# A nanobody against a hemerythrin-like domain

The target was a hemerythrin-like domain-containing protein from Rhodospirillales, possibly a single domain of the full protein. The binder was a nanobody, aimed at a largely helical patch of its surface.

Target sequence: MIAIWDTRFSVGNALADAEHRQVISILNEIDVACRVGAPPEVMGKALESLAQSIDAHFAHDTPPRSDHLAIAASARRLLEAWRSGTPNALERRVLVNLARRWIDHMGRQEAAQPSQRMAG

Starting nanobody: QVQLQESGGGLVQPGGSLRLSCAASGFTGGPGLMSWVRQAPGEGREWVSSISGFLGIPYYADSVKGRFTIARDNVKNTLYLLMDSLKSDDTAVYYCARGGQDRDDGSNLYWGQGTQVTVSS

Co-folded model of the target and the binder:
């Protein structure tokens, strides 16, 4: 696994937790798809879903946050590099780095916005 | 112990059908992407089909599209490949592969030992 969901990542909001798990799942599927030699279409659809899921997760930011925008931009650059045929665009190191930033985001969201949590 | 065990291979005539199974045991995480990959004698591994654990979307190689169906049973933790309209070109050892084990060594992909499918007149 590039990243593993842990209940300690929970931010106390069922919707946010589901969105966080969704991104983790997509990252792990991209890693496996690369290692089993799946064709470009499999990675392409997974990367589209990844970028859309990250954008949707941050769509509620008011105001927009620069750290969230940087994560979203990284996902979109990865998708564009893949579509343009950039060699080694989905190298495991790249996926691990994006996963670390996502995990760091989950820890920061809990600490920064506890008043916006919902029971979940 | 984490294990993947394929079964259901055999000898079949062209146009015949087989159902492959891949039983998973000992896994503690969700399956992620589950895949079938085949290897014919003297050739490299060829991706056949995957099913997304997150989206549930099946994918197929062009060579098998319309003939093969991938499915999974989450209760039995088993992956299936239903193969119809088999051709001699489908002769290979079929492997299942999946992630889903919590290990700190970075390994997250497991392979079964394979099941032989032979399509011969």
């Amino acid at each position: 696994m590039i990243a593993i969901w842990d209940t300690r990542f929970s931010v106390g909001n069922a919707l946010a937790d589901a969105e966080h798990r969704q991104v983790i799942s997509i990252l792990n599927e991209i890693d496996v798809a690369c290692r089993v030699g799946a064709p470009p279409e499999v990675m392409g659809k997974a990367l589209e879903s990844l970028a859309q899921s990250i954008d949707a997760h941050f769509a509620h930011d008011t105001p927009p946050r620069s750290d969230h925008l940087a994560i979203a931009a990284s996902a979109r650059r990865l998708l564009e590099a893949w579509r343009s045929g950039t060699p080694n665009a989905l190298e495991r190191r790249v996926l691990v780095n994006l996963a670390r930033r996502w995990i760091d985001h989950m820890g920061r969201q809990e600490a920064a916005q506890p008043s916006q949590r919902m029971a979940g | 112990q984490v294990q993947l065990q394929e079964s259901g291979g055999g000898l079949v005539q062209p146009g015949g059908s087989l159902r492959l199974s891949c039983a998973a045991s000992g896994f503690t995480g969700g399956p992620g992407l589950m895949s079938w990959v085949r290897q014919a004698p003297g050739e490299g591994r060829e991706w056949v089909s995957s099913i997304s654990g997150f989206l549930g979307i099946p994918y197929y190689a062009d060579s098998v599209k319309g003939r093969f169906t991938i499915a999974r049973d989450n209760v039995k933790n088993t992956l299936y490949l239903l193969m119809d309209s088999l051709k001699s070109d489908d002769t290979a050892v079929y492997y299942c592969a999946r992630g889903g084990q919590d290990r700190d060594d970075g390994s997250n992909l497991y392979w079964g030992q394979g099941t032989q499918v032979t399509v011969s007149s």

Residues are numbered sequentially along each chain, without an antibody numbering scheme. The site ran along the target's helix from Gln22 to Val36, through a loop at Gly37 to Pro39, and into the helix carrying Val42 and Lys45. It also included the target's N-terminal Met1. All the structures and outcomes here came from a structural model, so they are plausible predictions that no experiment has checked.

## The N terminus and the Val42 helix

Let us begin in the binder's CDR3 with Asn108Pro. The original asparagine rested against the target's Met1. This variant was expected to be a much weaker binder than the starting design. The model found no reliable placement for it, leaving no new contacts to examine. Proline restricts the backbone and has no amide hydrogen, so it may have distorted the loop.

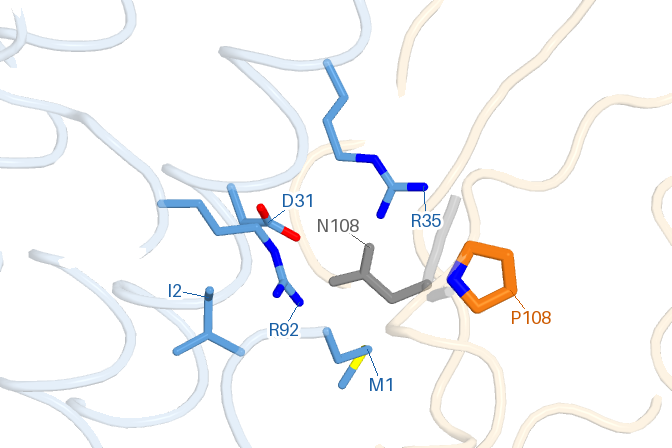
Asn108Pro near target Met1, Arg35 and Arg92, with the old side chain in gray, the new one in orange and target residues in blue. Throughout, dashed lines are the polar contacts of just the one model drawn; only those that persist from model to model count as bonds in the text.

Over in CDR2, Tyr59Gln replaced a ring that lay against the target's Val42 and Lys45. The calculation strongly disfavored it, and the starting sequence remained the working design. The bound arrangement was again uncertain. A tyrosine ring offers a broad face to a valine and to the hydrocarbon stem of a lysine, and the smaller, more polar glutamine probably could not do the same.

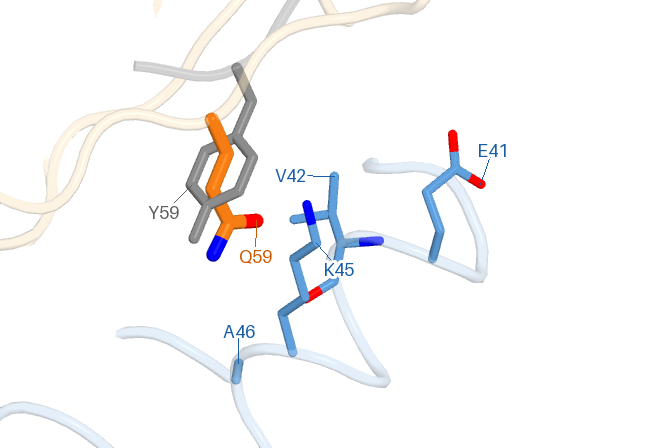
Tyr59Gln with target Glu41, Val42, Lys45 and Ala46.

Next came Gly100Met, at a CDR3 glycine that only grazed the target's Met1. This mutation was predicted to strengthen binding, and it entered the working design. Yet the methionine also made just a glancing contact with Met1, so the contacts did not explain the gain. One possibility is that replacing glycine made the loop less flexible.

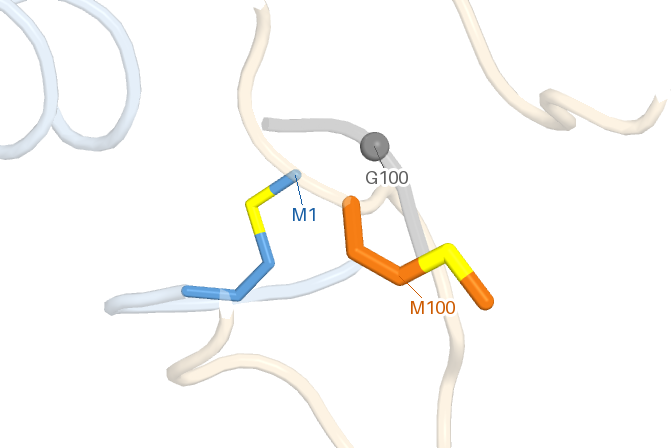
Gly100Met beside target Met1.

## CDR2 and the helical face

With Met100 in place, Pro58Leu changed a CDR2 residue that had no consistent contact with the target. It was computed to be favorable and was carried forward too. The leucine made no lasting contact either, but the binder's nearby Leu55 now reached the target's Ser49. The benefit may therefore have been indirect, with the loss of proline letting the loop settle differently.

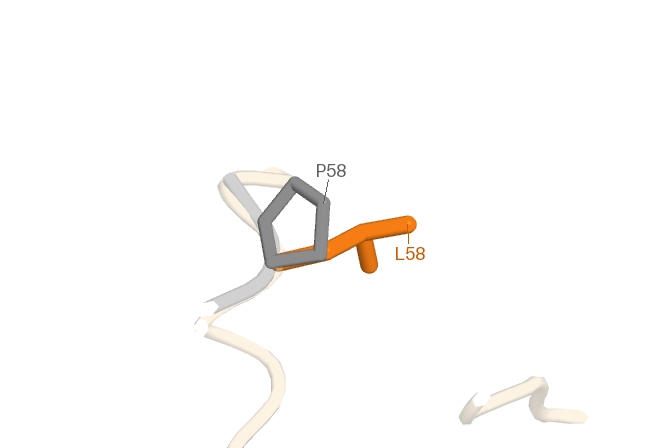
Pro58Leu, with no target residue close enough to be drawn.

In the same loop, Phe54Ala cut an aromatic side chain down to a methyl group. In the working design, the phenylalanine touched the target's Ser25, and its backbone formed a hydrogen bond with Glu29. By the model, the variant was far more likely to bind, and it became the working design.

Ala54 kept both interactions and added a backbone hydrogen bond to the target's Gln22, while the binder's Leu55 gained contact with the target's Ala46. The ring had probably held the loop away from the helices. Where the backbone supplies the hydrogen bonds, a smaller side chain can let it come within reach of more partners.

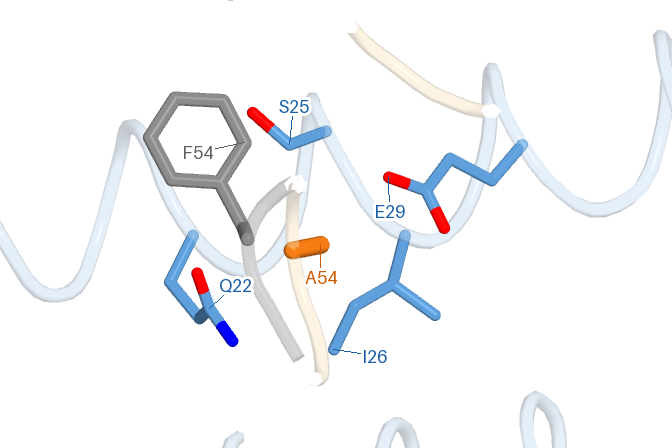
Phe54Ala with target Gln22, Ser25, Ile26 and Glu29.

## The valines around the target's loop

Now consider Leu109Gly, which removed a CDR3 side chain lying against the target's Val32 and Arg35. It was predicted to weaken binding greatly. The glycine had no stable contact with the target. Elsewhere, binder Val37 met target Val36 and binder Gln101 met target Ile4, but the binder's Trp47 and Leu55 lost the target's Gly37 and Ala46, respectively. These scattered gains apparently could not replace a leucine covering a hydrophobic patch.

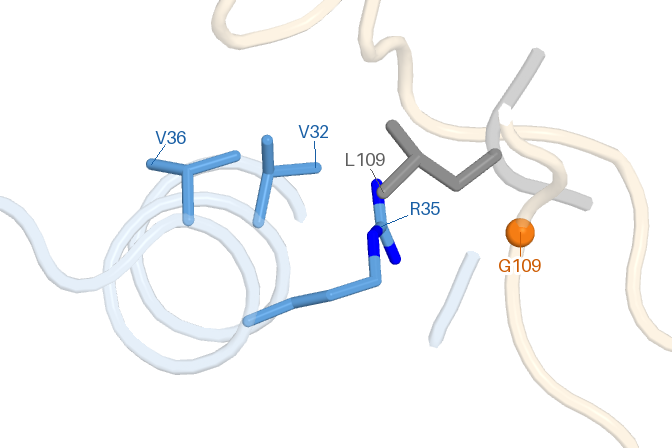
Leu109Gly with target Val32, Arg35 and Val36.

Ala97Gly took a single methyl group from the base of CDR3, where the alanine just brushed the target's Val36. The change was computed to be highly unfavorable. Gly97 made no regular contact, and the binder's Trp47 lost the target's Val36. Binder Leu109 shifted from target Val32 to Val36, and binder Ala54 added packing against target Glu29. The methyl may have supported the residues around it, so that its removal disturbed their fit.

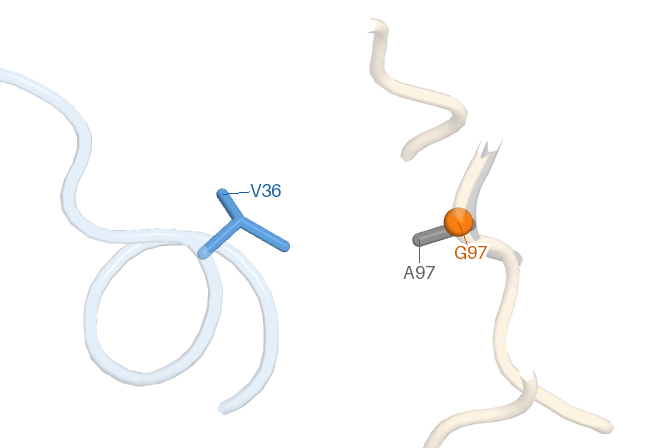
Ala97Gly beside target Val36.

Tyr59Lys returned to the CDR2 tyrosine over the target's Val42 and Lys45, this time introducing a positive charge. The result was expected to be a far weaker binder, so tyrosine stayed. The lysine touched the target's Glu41 and Val42, but not Lys45. The binder's Leu55, Ile57 and Leu109 picked up contacts, while two backbone hydrogen bonds disappeared: binder Gly53 to target Glu29, and binder Ala54 to target Gln22. Together with the glutamine variant, this suggested that a flexible polar chain could not seat CDR2 as the ring did, even with an opposite charge nearby.

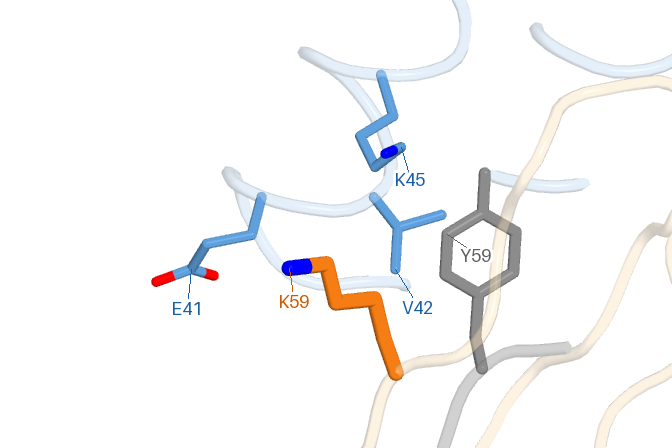
Tyr59Lys with target Glu41, Val42 and Lys45.

## Backbone contacts at Met1 and Glu29

Gly106Asp put an acid at a CDR3 position whose backbone was hydrogen-bonded to the backbone of the target's Met1. The calculation neither favored nor disfavored it, and the working design kept glycine. The aspartate lacked that bond and only skimmed the target's Met1 and Arg92, while binder Trp47 lost target Val36. The bond to the chain's end may have been worth little, or attraction to the arginine may have offset its loss.

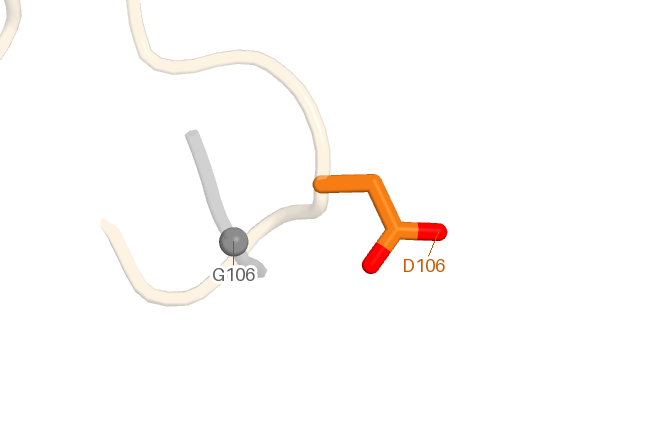
Gly106Asp, with no target residue near enough to appear.

Gly53Glu made a similar exchange in CDR2, where the glycine's backbone bonded to the target's Glu29. Predicted binding was essentially unchanged, and the mutation was not adopted. Glu53 preserved the hydrogen bond and added no contact. We might have anticipated repulsion between the two glutamates, but the new side chain presumably could stay clear.

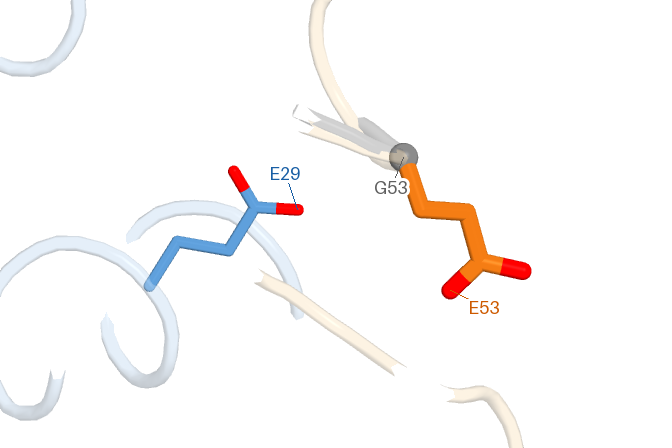
Gly53Glu beside target Glu29.

## The patch around Val32

That brings us to CDR1 and Leu33Tyr. The leucine sat against the target's Glu29, Val32 and Ala33. This variant was much less likely to bind, by the model. Tyrosine touched the same three residues, and binder Ala54 added packing on Glu29, but the binder's Trp47 and Leu109 lost the target's Val36 and Val32, respectively. The larger ring probably crowded its neighbors. Keeping the same partners does not guarantee the same fit.

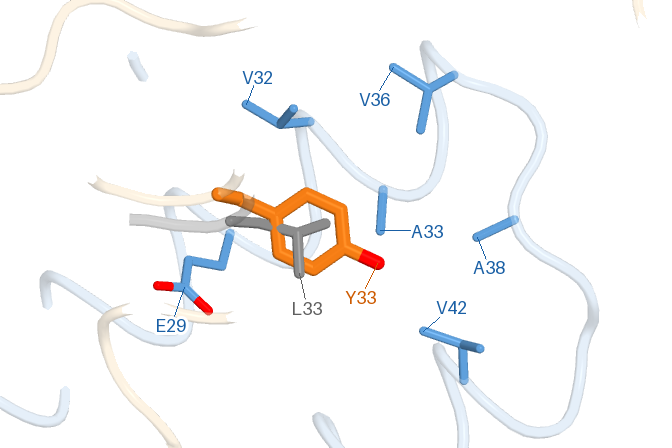
Leu33Tyr with target Glu29, Val32, Ala33, Val36, Ala38 and Val42.

Leu109Tyr applied that substitution to the CDR3 leucine on the target's Val32 and Arg35. It was heavily disfavored by the calculation. The tyrosine retained Arg35 but lost Val32, while binder Asn108 gained contact with target Met1. Both glycine and tyrosine at this position had thus given up Val32, suggesting that leucine's size and branched shape suited that surface.

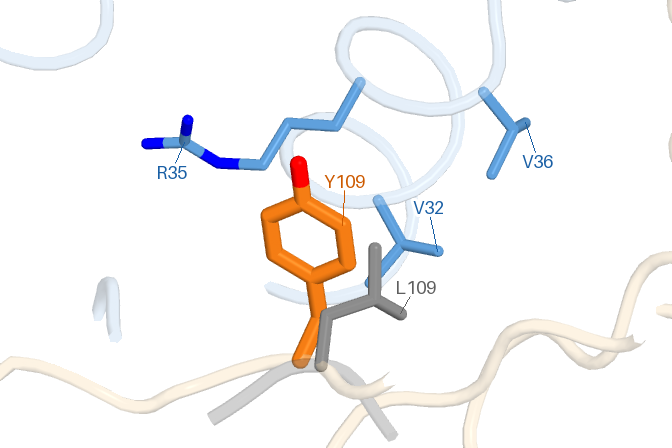
Leu109Tyr with target Val32, Arg35 and Val36.

## The N terminus and the Glu29 helix

Arg103Ile exchanged a charged CDR3 residue, in faint contact with the target's Ile4, for a hydrophobic one. The effect was computed to be roughly neutral, so arginine remained. The isoleucine lay against the target's Met1, and binder Ala54 added packing on target Glu29. An extra contact at a possibly mobile chain end seemed to offer little.

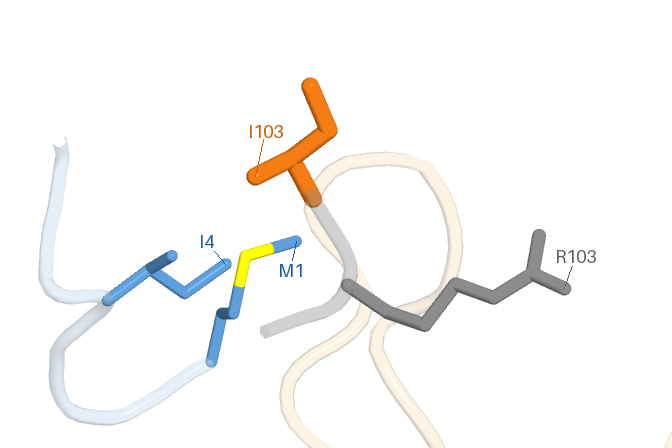
Arg103Ile with target Met1 and Ile4, the old binder overlaid on the new pose.

Close by, Gln101Glu turned an amide resting on the target's Met1 into an acid of similar shape. The variant was expected to bind about as well as the working design and was not kept. Glu101 still touched Met1, as binder Asn108 now did, while binder Trp47 lost target Val36. The contact at position 101 probably depended little on charge.

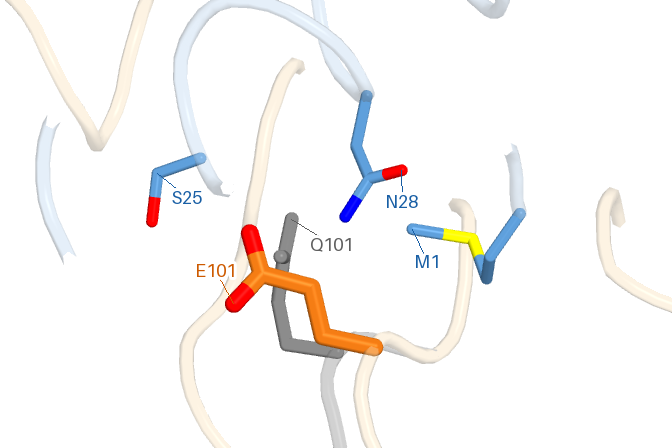
Gln101Glu with target Met1, Ser25 and Asn28.

Leu33His revisited the CDR1 leucine on the target's Glu29, Val32 and Ala33. It was predicted to weaken binding sharply, and leucine was retained. No dependable complex emerged, so contacts could not explain the result. Histidine and tyrosine both bring a flat ring with polar atoms, which may fit this largely nonpolar spot less well than leucine.

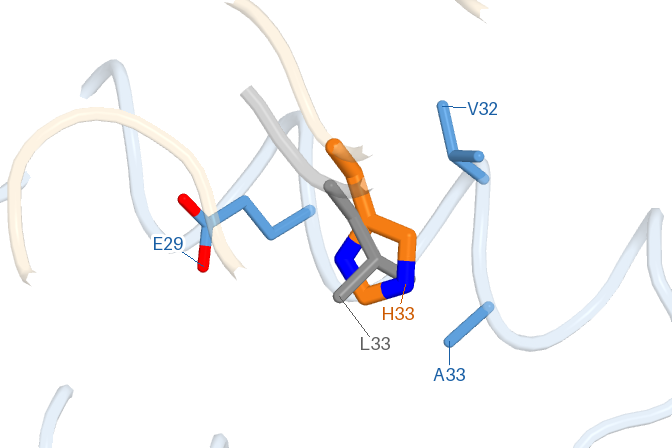
Leu33His with target Glu29, Val32 and Ala33.

## The whole interface

The best design of the series combined Phe54Ala, Pro58Leu and Gly100Met. It was expected to be a much stronger binder than the starting nanobody, and its interface was modelled with confidence.

Final nanobody: QVQLQESGGGLVQPGGSLRLSCAASGFTGGPGLMSWVRQAPGEGREWVSSISGALGILYYADSVKGRFTIARDNVKNTLYLLMDSLKSDDTAVYYCARGMQDRDDGSNLYWGQGTQVTVSS

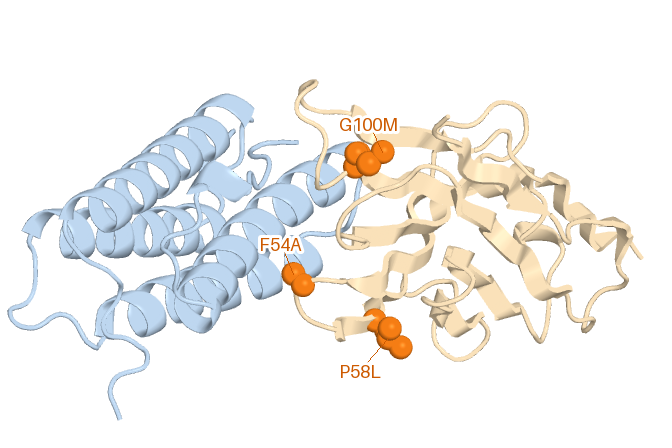
The final complex, with the target in pale blue, the binder in pale orange and the side chains that differ from the start as orange spheres.

So what did this target want from a binder? The predictions favored leucines at binder positions 33 and 109, both against the target's Val32, and a tyrosine at 59 across its Val42 and Lys45. The binder's framework residues Trp47 and Trp111 covered the region around the target's Val36, although neither was varied.

In CDR2, the binder's Ser52, Gly53 and Ala54 all formed hydrogen bonds to the target's Glu29. The model preferred a small side chain at 54 and leucine over proline at 58, each accompanied by more contact from Leu55. In CDR3, it preferred alanine at 97 and methionine at 100 to glycine, perhaps for their effect on loop shape.

The changes of charge tried at binder positions 53, 101, 103 and 106 made little predicted difference. The calculations argued against polar rings at 33 and 109, flexible polar chains at 59, glycine at 97 or 109, and proline at 108. Overall, they favored well-fitted nonpolar packing over the target's valines, with room for the CDR2 backbone to reach its Gln22 and Glu29.